Engineer: The binder covers a patch of helices and an adjoining loop on a bacterial pyridoxal phosphate homeostasis protein.

The target sequence is MSEDVKSKFKKFNKEFKDYCISKKSPAILLAVSKTKPLSQIIDLYEEGQKTFGENYAQELRDKNLENLSAAAKNLAWHFIGQIQKNKIKYIVGTTALIHTVDSYEKAALISSLCEQREIKQSILLQINISNDKNKAGIKREDAKSLVKKIKTLERIQLKGLMTITEFSDDPEKSRPFYRDLRLLAMELKEELLYRPELSMGMSDDYRVAIDEGATIVRIGSKIFGERKKTL

The starting minibinder, 80 residues long, is MSEETKEKLELVKKAVKKHKKGYKNNQAKLAKYLREAVEVFEAQKPPHEAFQNLTEEQREAIIKYLKKELKKAEKLAKKQ

Computed backbone of the complex, before any changes:
Amino acid sequence: MSEDVKSKFKKFNKEFKDYCISKKSPAILLAVSKTKPLSQIIDLYEEGQKTFGENYAQELRDKNLENLSAAAKNLAWHFIGQIQKNKIKYIVGTTALIHTVDSYEKAALISSLCEQREIKQSILLQINISNDKNKAGIKREDAKSLVKKIKTLERIQLKGLMTITEFSDDPEKSRPFYRDLRLLAMELKEELLYRPELSMGMSDDYRVAIDEGATIVRIGSKIFGERKKTL
Amino acid sequence: MSEETKEKLELVKKAVKKHKKGYKNNQAKLAKYLREAVEVFEAQKPPHEAFQNLTEEQREAIIKYLKKELKKAEKLAKKQ
Repeated sequence: MSEDVKSKFKKFNKEFKDYCISKKSPAILLAVSKTKPLSQIIDLYEEGQKTFGENYAQELRDKNLENLSAAAKNLAWHFIGQIQKNKIKYIVGTTALIHTVDSYEKAALISSLCEQREIKQSILLQINISNDKNKAGIKREDAKSLVKKIKTLERIQLKGLMTITEFSDDPEKSRPFYRDLRLLAMELKEELLYRPELSMGMSDDYRVAIDEGATIVRIGSKIFGERKKTL
Repeated sequence: MSEETKEKLELVKKAVKKHKKGYKNNQAKLAKYLREAVEVFEAQKPPHEAFQNLTEEQREAIIKYLKKELKKAEKLAKKQ
């Protein structure tokens, strides 16, 4: 007997909202919808979920094209995958927020496309908060200089920071990294918004992330179930 | 019809086909999706850039196709 996606979402969303209330947290739930059909996304939108995170630029473009429904026009896409320069055209203007900008070059390409399209694009900077050589994101010691360069791009709205931590059976192992991201945002407050976005926390450690000040948590498996290994 | 109209219509057909697959055999959900799509195109407020600035020919062809699919889904939904 399997539980459908609506039932999983309702159960998790209640737990998530209750925890946020208990911590007086403004955090929002970002439903990670990579590899899921648009029909499930629309089902969740009808249940009140408005923001969805996609990892693959072409899949996002295709889902937007498949979205013929009036209800889905108010759906807010976030891009949370690795940015490929030749696919930036698929995520600029079509997303409310790009989480994974990790270089001036990528920010400048986004800005250039925004100028051509006469739009603005909100972004987060992805920080390699652990300084793990095998992880994406800019080094935290480089963050201030990059933020200053990106702020010269008039069409870019830099909203805050993002990080991805390694999975651990112990969610508390993520706490120092989430705290460090929050502290980094505080160090950069004159360069960032007064209340910057902090995109951090995933299915297994979102409560720890909320404790440490997350404003966006990225949840996939607790909503959609375990990710299948096949294409 | 024009080649450009065929291209726009094919995008819509592909979207409907993928949505049918996502709903599997749930014809009532498919009908709801199609009904809303008809409303969006009739109001000239399509959600995706590919459907902005449609010619009248393109818009009418899309609406005609969507209404045909809606009728089929509604008929099948009554049997479910």

What does that surface offer?

Analyst: The target presents hydrophobic L38, I42, L65 and L68 among acidic D43, E46 and E66 and polar S39, N64 and N67. All structures and outcomes here come from a prediction model rather than measurement, and real binding may differ.

Engineer: What does E49Q do in the binder's loop?

Analyst: E49 has no lasting contact with the target, and predicted binding is essentially unchanged. Glutamine makes none either, so this charge probably matters little. The starting sequence remains the working design.

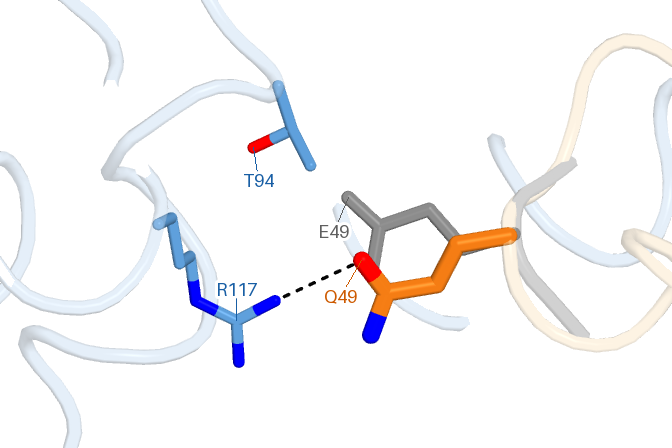
E49Q is shown with the old side chain gray, the new one orange, and target T94 and R117 blue. Here and below, any dashes link polar atoms that lie close in one sampled model; a bond that most other predictions lack is treated as absent in the text.

Engineer: And A15T together with L66F?

Analyst: Binder A15, in helix 1, rests against target E66 and L68, while binder L66, in helix 3, has no stable target contact. The pair is predicted to be harmful and is dropped. The model cannot place this design reliably, so contacts don't tell us which replacement is responsible.

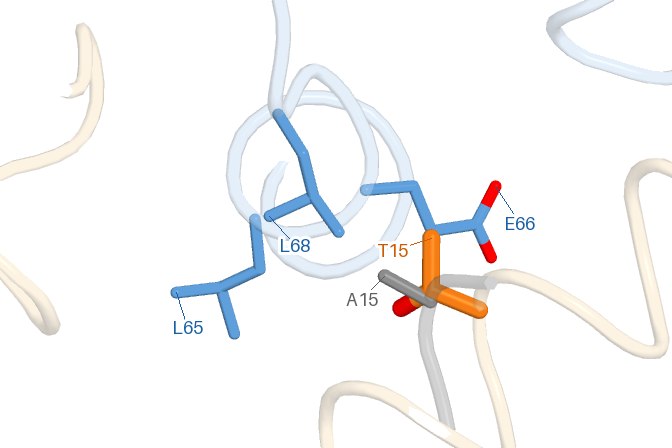
A15T is shown with target L65, E66 and L68.

Engineer: What about Y33A in helix 2?

Analyst: The tyrosine lies against target L68 and S69 and hydrogen-bonds to the backbone of E66. Predicted binding is reduced, with no dependable binding arrangement. Alanine presumably supplies neither the ring's packing nor the hydroxyl's bond, and Y33 stays.

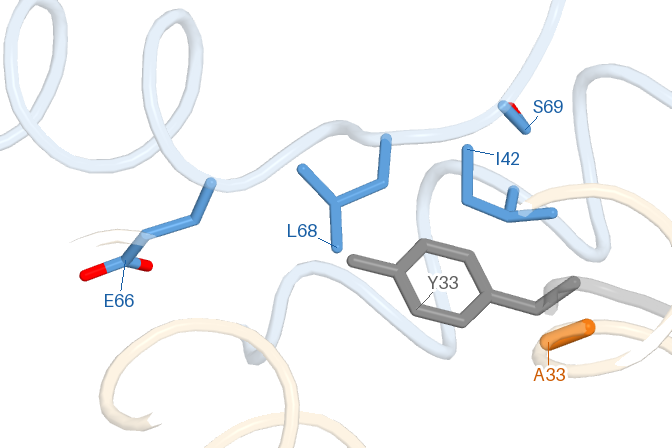
Y33A is shown with target I42, E66, L68 and S69.

Engineer: How does H48W fare in the loop?

Analyst: Histidine touches target N64 and L65. The replacement is predicted to be harmless, but is not adopted. Tryptophan keeps those contacts, reaches target N67 and bonds to the backbone of N64, while binder Y23 gains a hydrogen bond to target D43. The contacts don't explain why nothing improves.

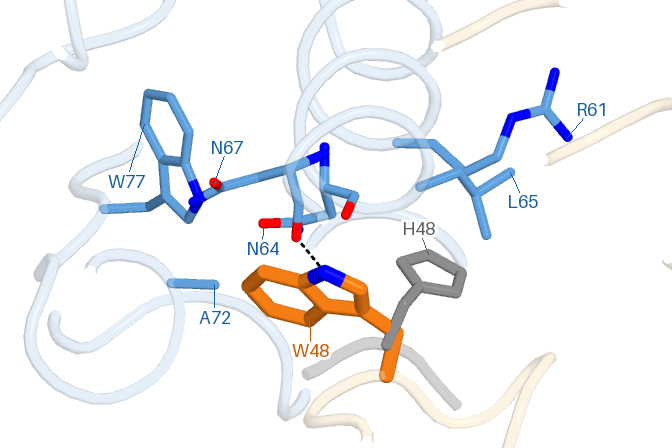
H48W is shown with target N64, L65, N67 and their neighbours.

Engineer: Suppose Y33D comes with A50K?

Analyst: Y33 contacts target E66, L68 and S69, and the binder's loop residue A50 grazes target L65. This design is inferior by the score and is set aside. Its placement is uncertain. Trading the ring for a carboxylate near an acidic surface could be the cause, though A50K may contribute.

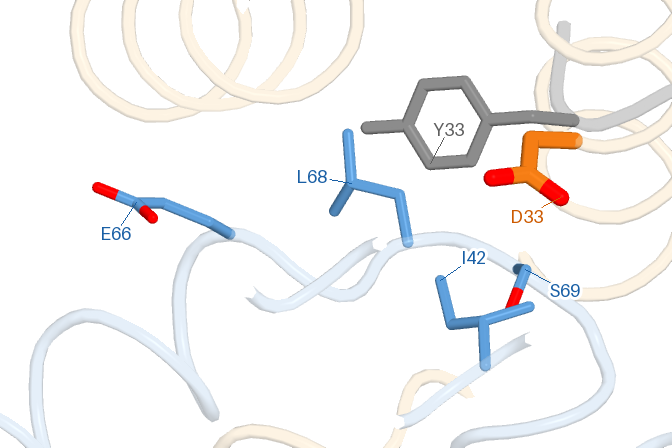
Y33D is shown with target I42, E66, L68 and S69.

Engineer: What happens with F51G?

Analyst: This loop phenylalanine sits against target L65 and L68. The modelled interface deteriorates, and no convincing complex emerges. Glycine probably leaves those leucines uncovered and loosens the loop, so F51 is retained.

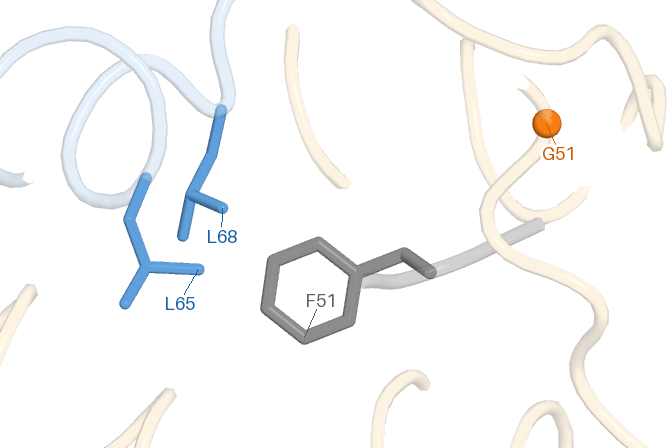
F51G is laid onto the earlier design's pose, beside target L65 and L68.

Engineer: And H48Q?

Analyst: Histidine, as before, touches target N64 and L65. Predicted binding is improved, and Q48 enters the working design. Glutamine hydrogen-bonds to the target backbone at N64, L65 and N67; its flexible amide, both donor and acceptor, seems to fit there better than either ring. Binder P47 also reaches target A72, although E36 loses its bond to target S69 and V40 its packing against target A70.

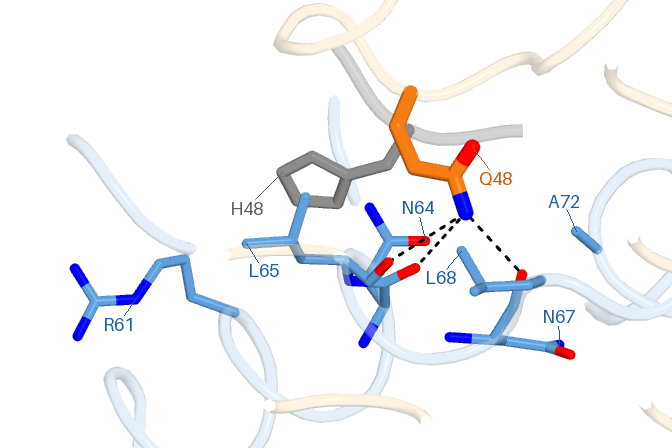
H48Q is shown with target N64, L65, N67 and their neighbours.

Engineer: What about H19Q and G22Q in helix 1?

Analyst: H19 touches target L38, and the backbone of G22 bonds to target S39. The modelled interface improves greatly, and both replacements are kept. Q19 still touches L38, while Q22 lies against target P37 and S39, bonding to S39 and to the backbone of L38 and S39. Those bonds plausibly drive the gain, but this design doesn't separate the two replacements.

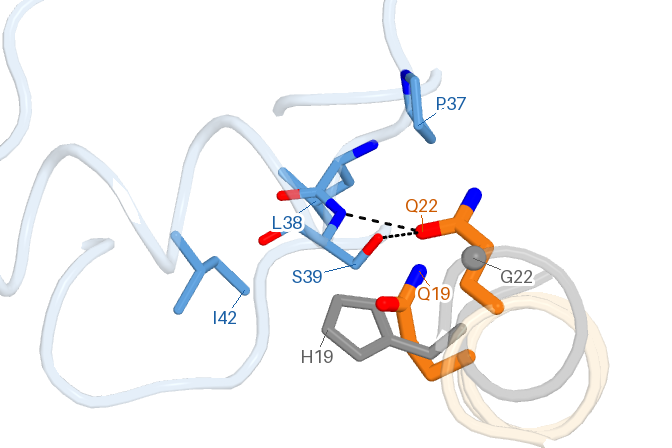
G22Q and H19Q are shown with target P37, L38, S39 and I42.

Engineer: What does V16F do in the same helix?

Analyst: Valine only brushes target L68. The replacement is predicted to be harmful, so V16 stays. Phenylalanine finds no consistent target contact, leaving the cause unclear; its bulk might disturb the binder's own packing.

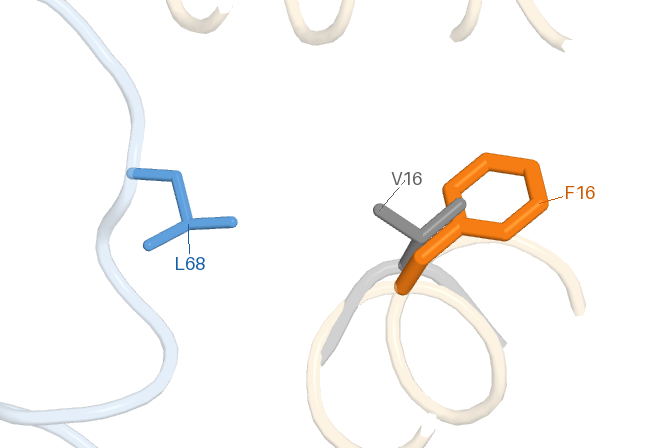
V16F is shown with target L68.

Engineer: And returning to histidine with Q48H?

Analyst: In the working design, Q48 touches target L65 and bonds to the backbone of N64 and N67. Predicted binding is sharply reduced. Histidine rests against N64 and L65 without those bonds, which suggests they are what makes glutamine valuable. Q48 remains.

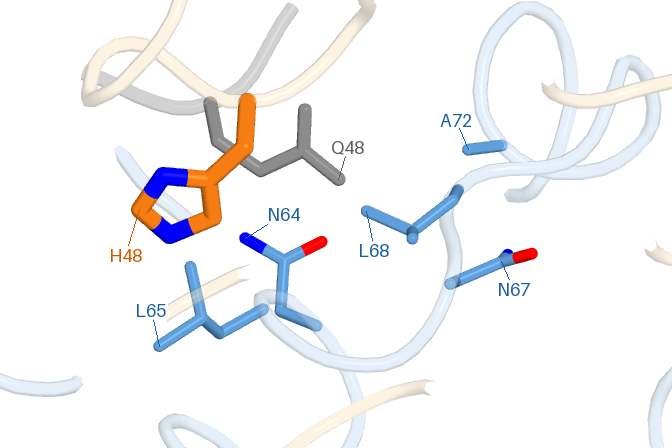
Q48H is shown with target N64, L65, N67, L68 and A72.

Engineer: How about Q22V?

Analyst: Q22 packs against target P37 and holds L38 and S39 through hydrogen bonds. The design is far inferior by the score and is discarded. Valine merely skims S39, probably because it is short and has no amide. Binder Y33 also loses contact with target I42, though Q48 gains packing against target N64.

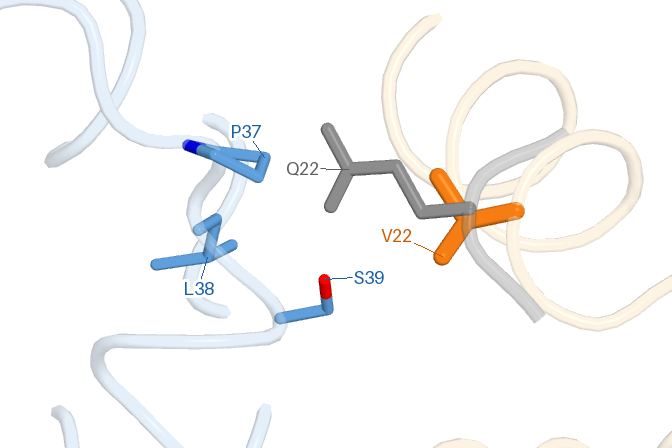
Q22V is shown with target P37, L38 and S39.

Engineer: What of K29Q with F41D, both in helix 2?

Analyst: K29 forms a salt bridge with target D43 while lying near the like charge of target K6, and F41 covers target L68. The modelled interface deteriorates badly, and neither is kept. With no reliable placement, the cause is uncertain: the pair removes a charge partner and puts a carboxylate where a hydrophobic ring sits.

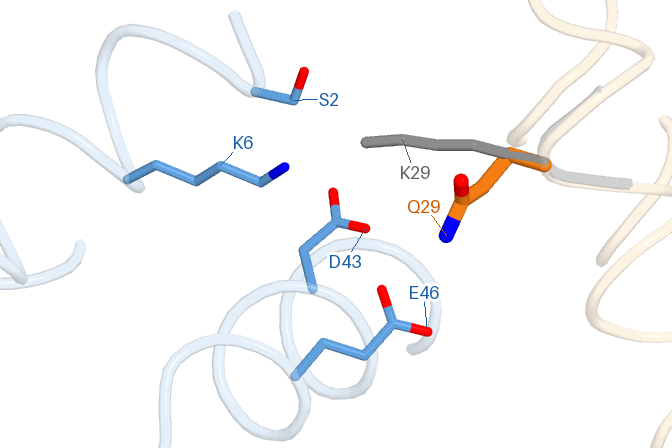
K29Q is laid onto the earlier design's pose, beside target K6, D43 and E46.

Engineer: And Y33I with V40F?

Analyst: Y33 now touches target I42 and L68 and bonds to the E66 backbone; V40, further along helix 2, grazes target L68, S69 and A70. The pair is predicted to be very harmful and is dropped. I33 meets target L68 and S69, F40 meets A70, and binder Q19 picks up a bond to the E66 backbone. That apparently cannot offset losing tyrosine's bond and I42 contact, along with Q22's bonds to target S39 and the L38 backbone.

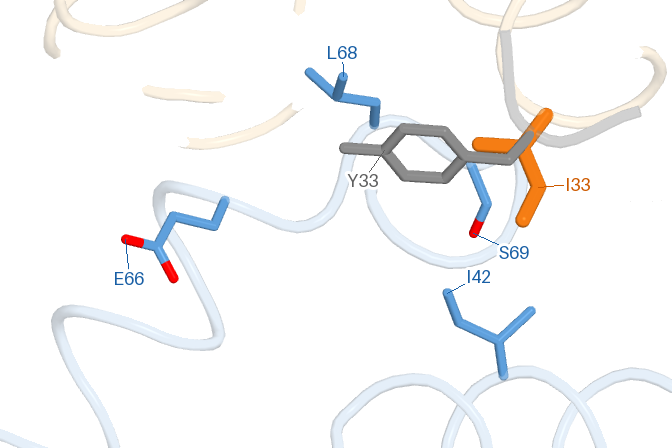
Y33I is shown with target I42, E66, L68 and S69.

Engineer: What happens when A37E accompanies Q48M?

Analyst: A37, in helix 2, sits against target L68, and Q48 bonds to the target backbone at N64 and N67. Predicted binding is greatly reduced, so the working design stands. No trustworthy arrangement emerges. Either could be responsible, since glutamate brings bulk and charge to a leucine, and methionine lacks glutamine's amide.

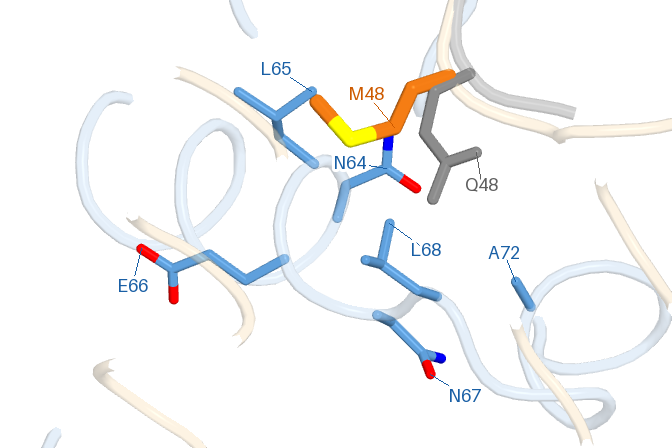
Q48M is laid onto the earlier design's pose, beside target N64, L65, N67 and their neighbours.

Engineer: And A15L alone?

Analyst: Alanine nestles against target E66 and L68. Leucine is much inferior by the score, and A15 stays. L15 touches target L65 and E66 but loses L68, while binder Q19 gains a bond to E66. The larger side chain may keep helix 1 from seating closely.

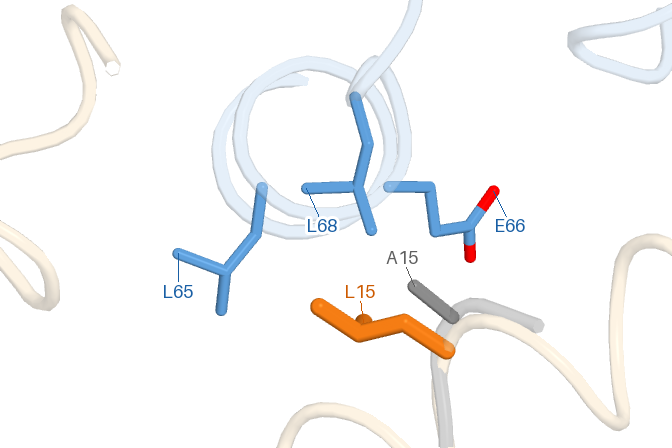
A15L is shown with target L65, E66 and L68.

Engineer: What about Q22G with Y23W?

Analyst: Q22 has its hydrogen bonds to target L38 and S39, and its neighbour Y23 touches S39. This design is superior by the score and becomes the working design. Glycine hardly reaches S39, but tryptophan spreads over target S39, I42 and D43 and hydrogen-bonds to D43. Binder Q19 gains a bond to the S39 backbone. The broad indole may outweigh the lost glutamine bonds, perhaps with glycine making room, though neither replacement appears alone.

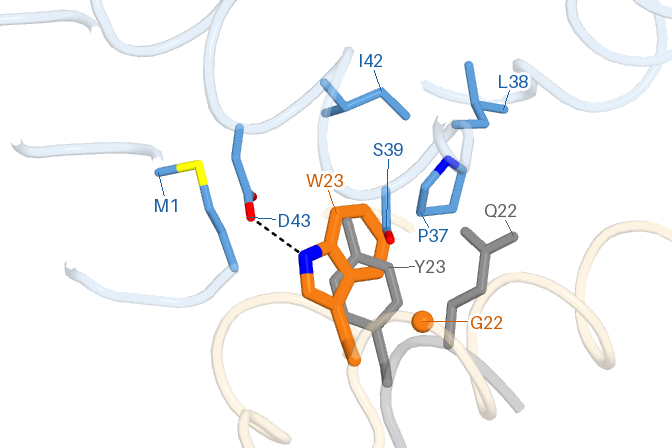
Y23W and Q22G are shown with target P37, L38, S39, I42 and D43.

Engineer: How does K32R fare in helix 2?

Analyst: Lysine lies along target E46 and forms a salt bridge with it. The modelled interface deteriorates, so K32 stays. Arginine keeps the bridge but loses the packing, W23 stops packing against target D43, and binder K29 approaches target K6. Shape seems to matter here as well as charge.

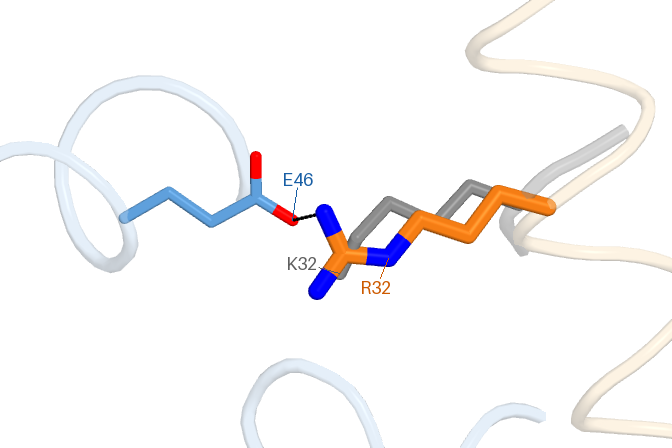
K32R is shown with target E46.

Engineer: And Q19I with E36A?

Analyst: Q19 touches target L38 and bonds to the S39 backbone. E36, in helix 2, touches target S69 and A70 and bonds to the A70 backbone, but sits near negative E46. Predicted binding is reduced, and neither is kept. Isoleucine contacts L38 and S39 without bonding, and alanine scarcely reaches S69. K32 also loses its bridge to target E46, and P47 its contact with target A72. These losses probably outweigh any relief from repulsion.

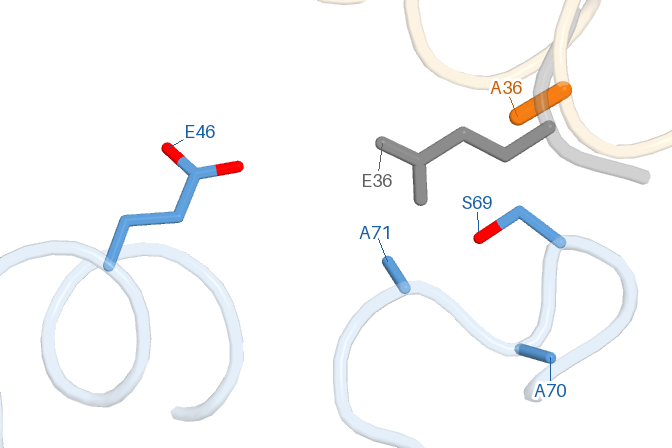
E36A is shown with target E46, S69, A70 and A71.

Engineer: Which design is best overall?

Analyst: The one carrying H19Q, Y23W and H48Q, with position 22 back at glycine. Its predicted binding is greatly improved over the start, and its interface is modelled with confidence.

Its sequence is MSEETKEKLELVKKAVKKQKKGWKNNQAKLAKYLREAVEVFEAQKPPQEAFQNLTEEQREAIIKYLKKELKKAEKLAKKQ

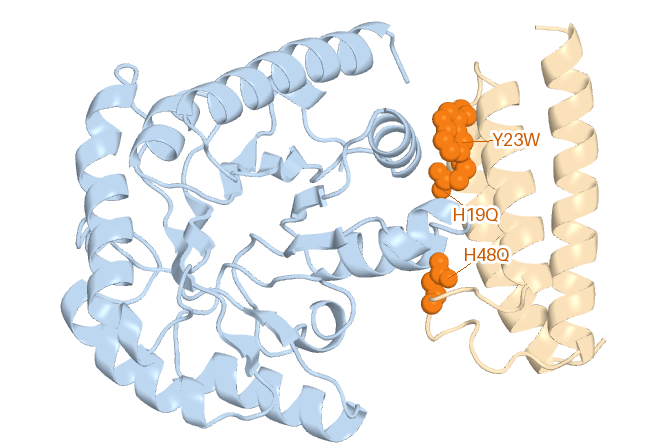
The final complex is shown with the target pale blue, the binder pale orange, and side chains that differ from the start as orange spheres.

Engineer: So what does this target want from a binder?

Analyst: The predictions favor hydrophobic cover around target L65 and L68, with binder aromatics Y33, F41 and F51 and small A15 and A37, though the evidence at 37 and 41 comes from paired replacements. They favor hydrogen bonds to the target backbone from Q48, Q19, Y33 and E36, and lysines at 29 and 32 facing target D43 and E46. Near target S39, glutamine at 22 does well beside Y23, and glycine with W23 does better. They argue against bulk at binder positions 15 and 16, valine at 22, arginine at 32, rings in place of Q48, and stripping the aromatics that cover the leucines.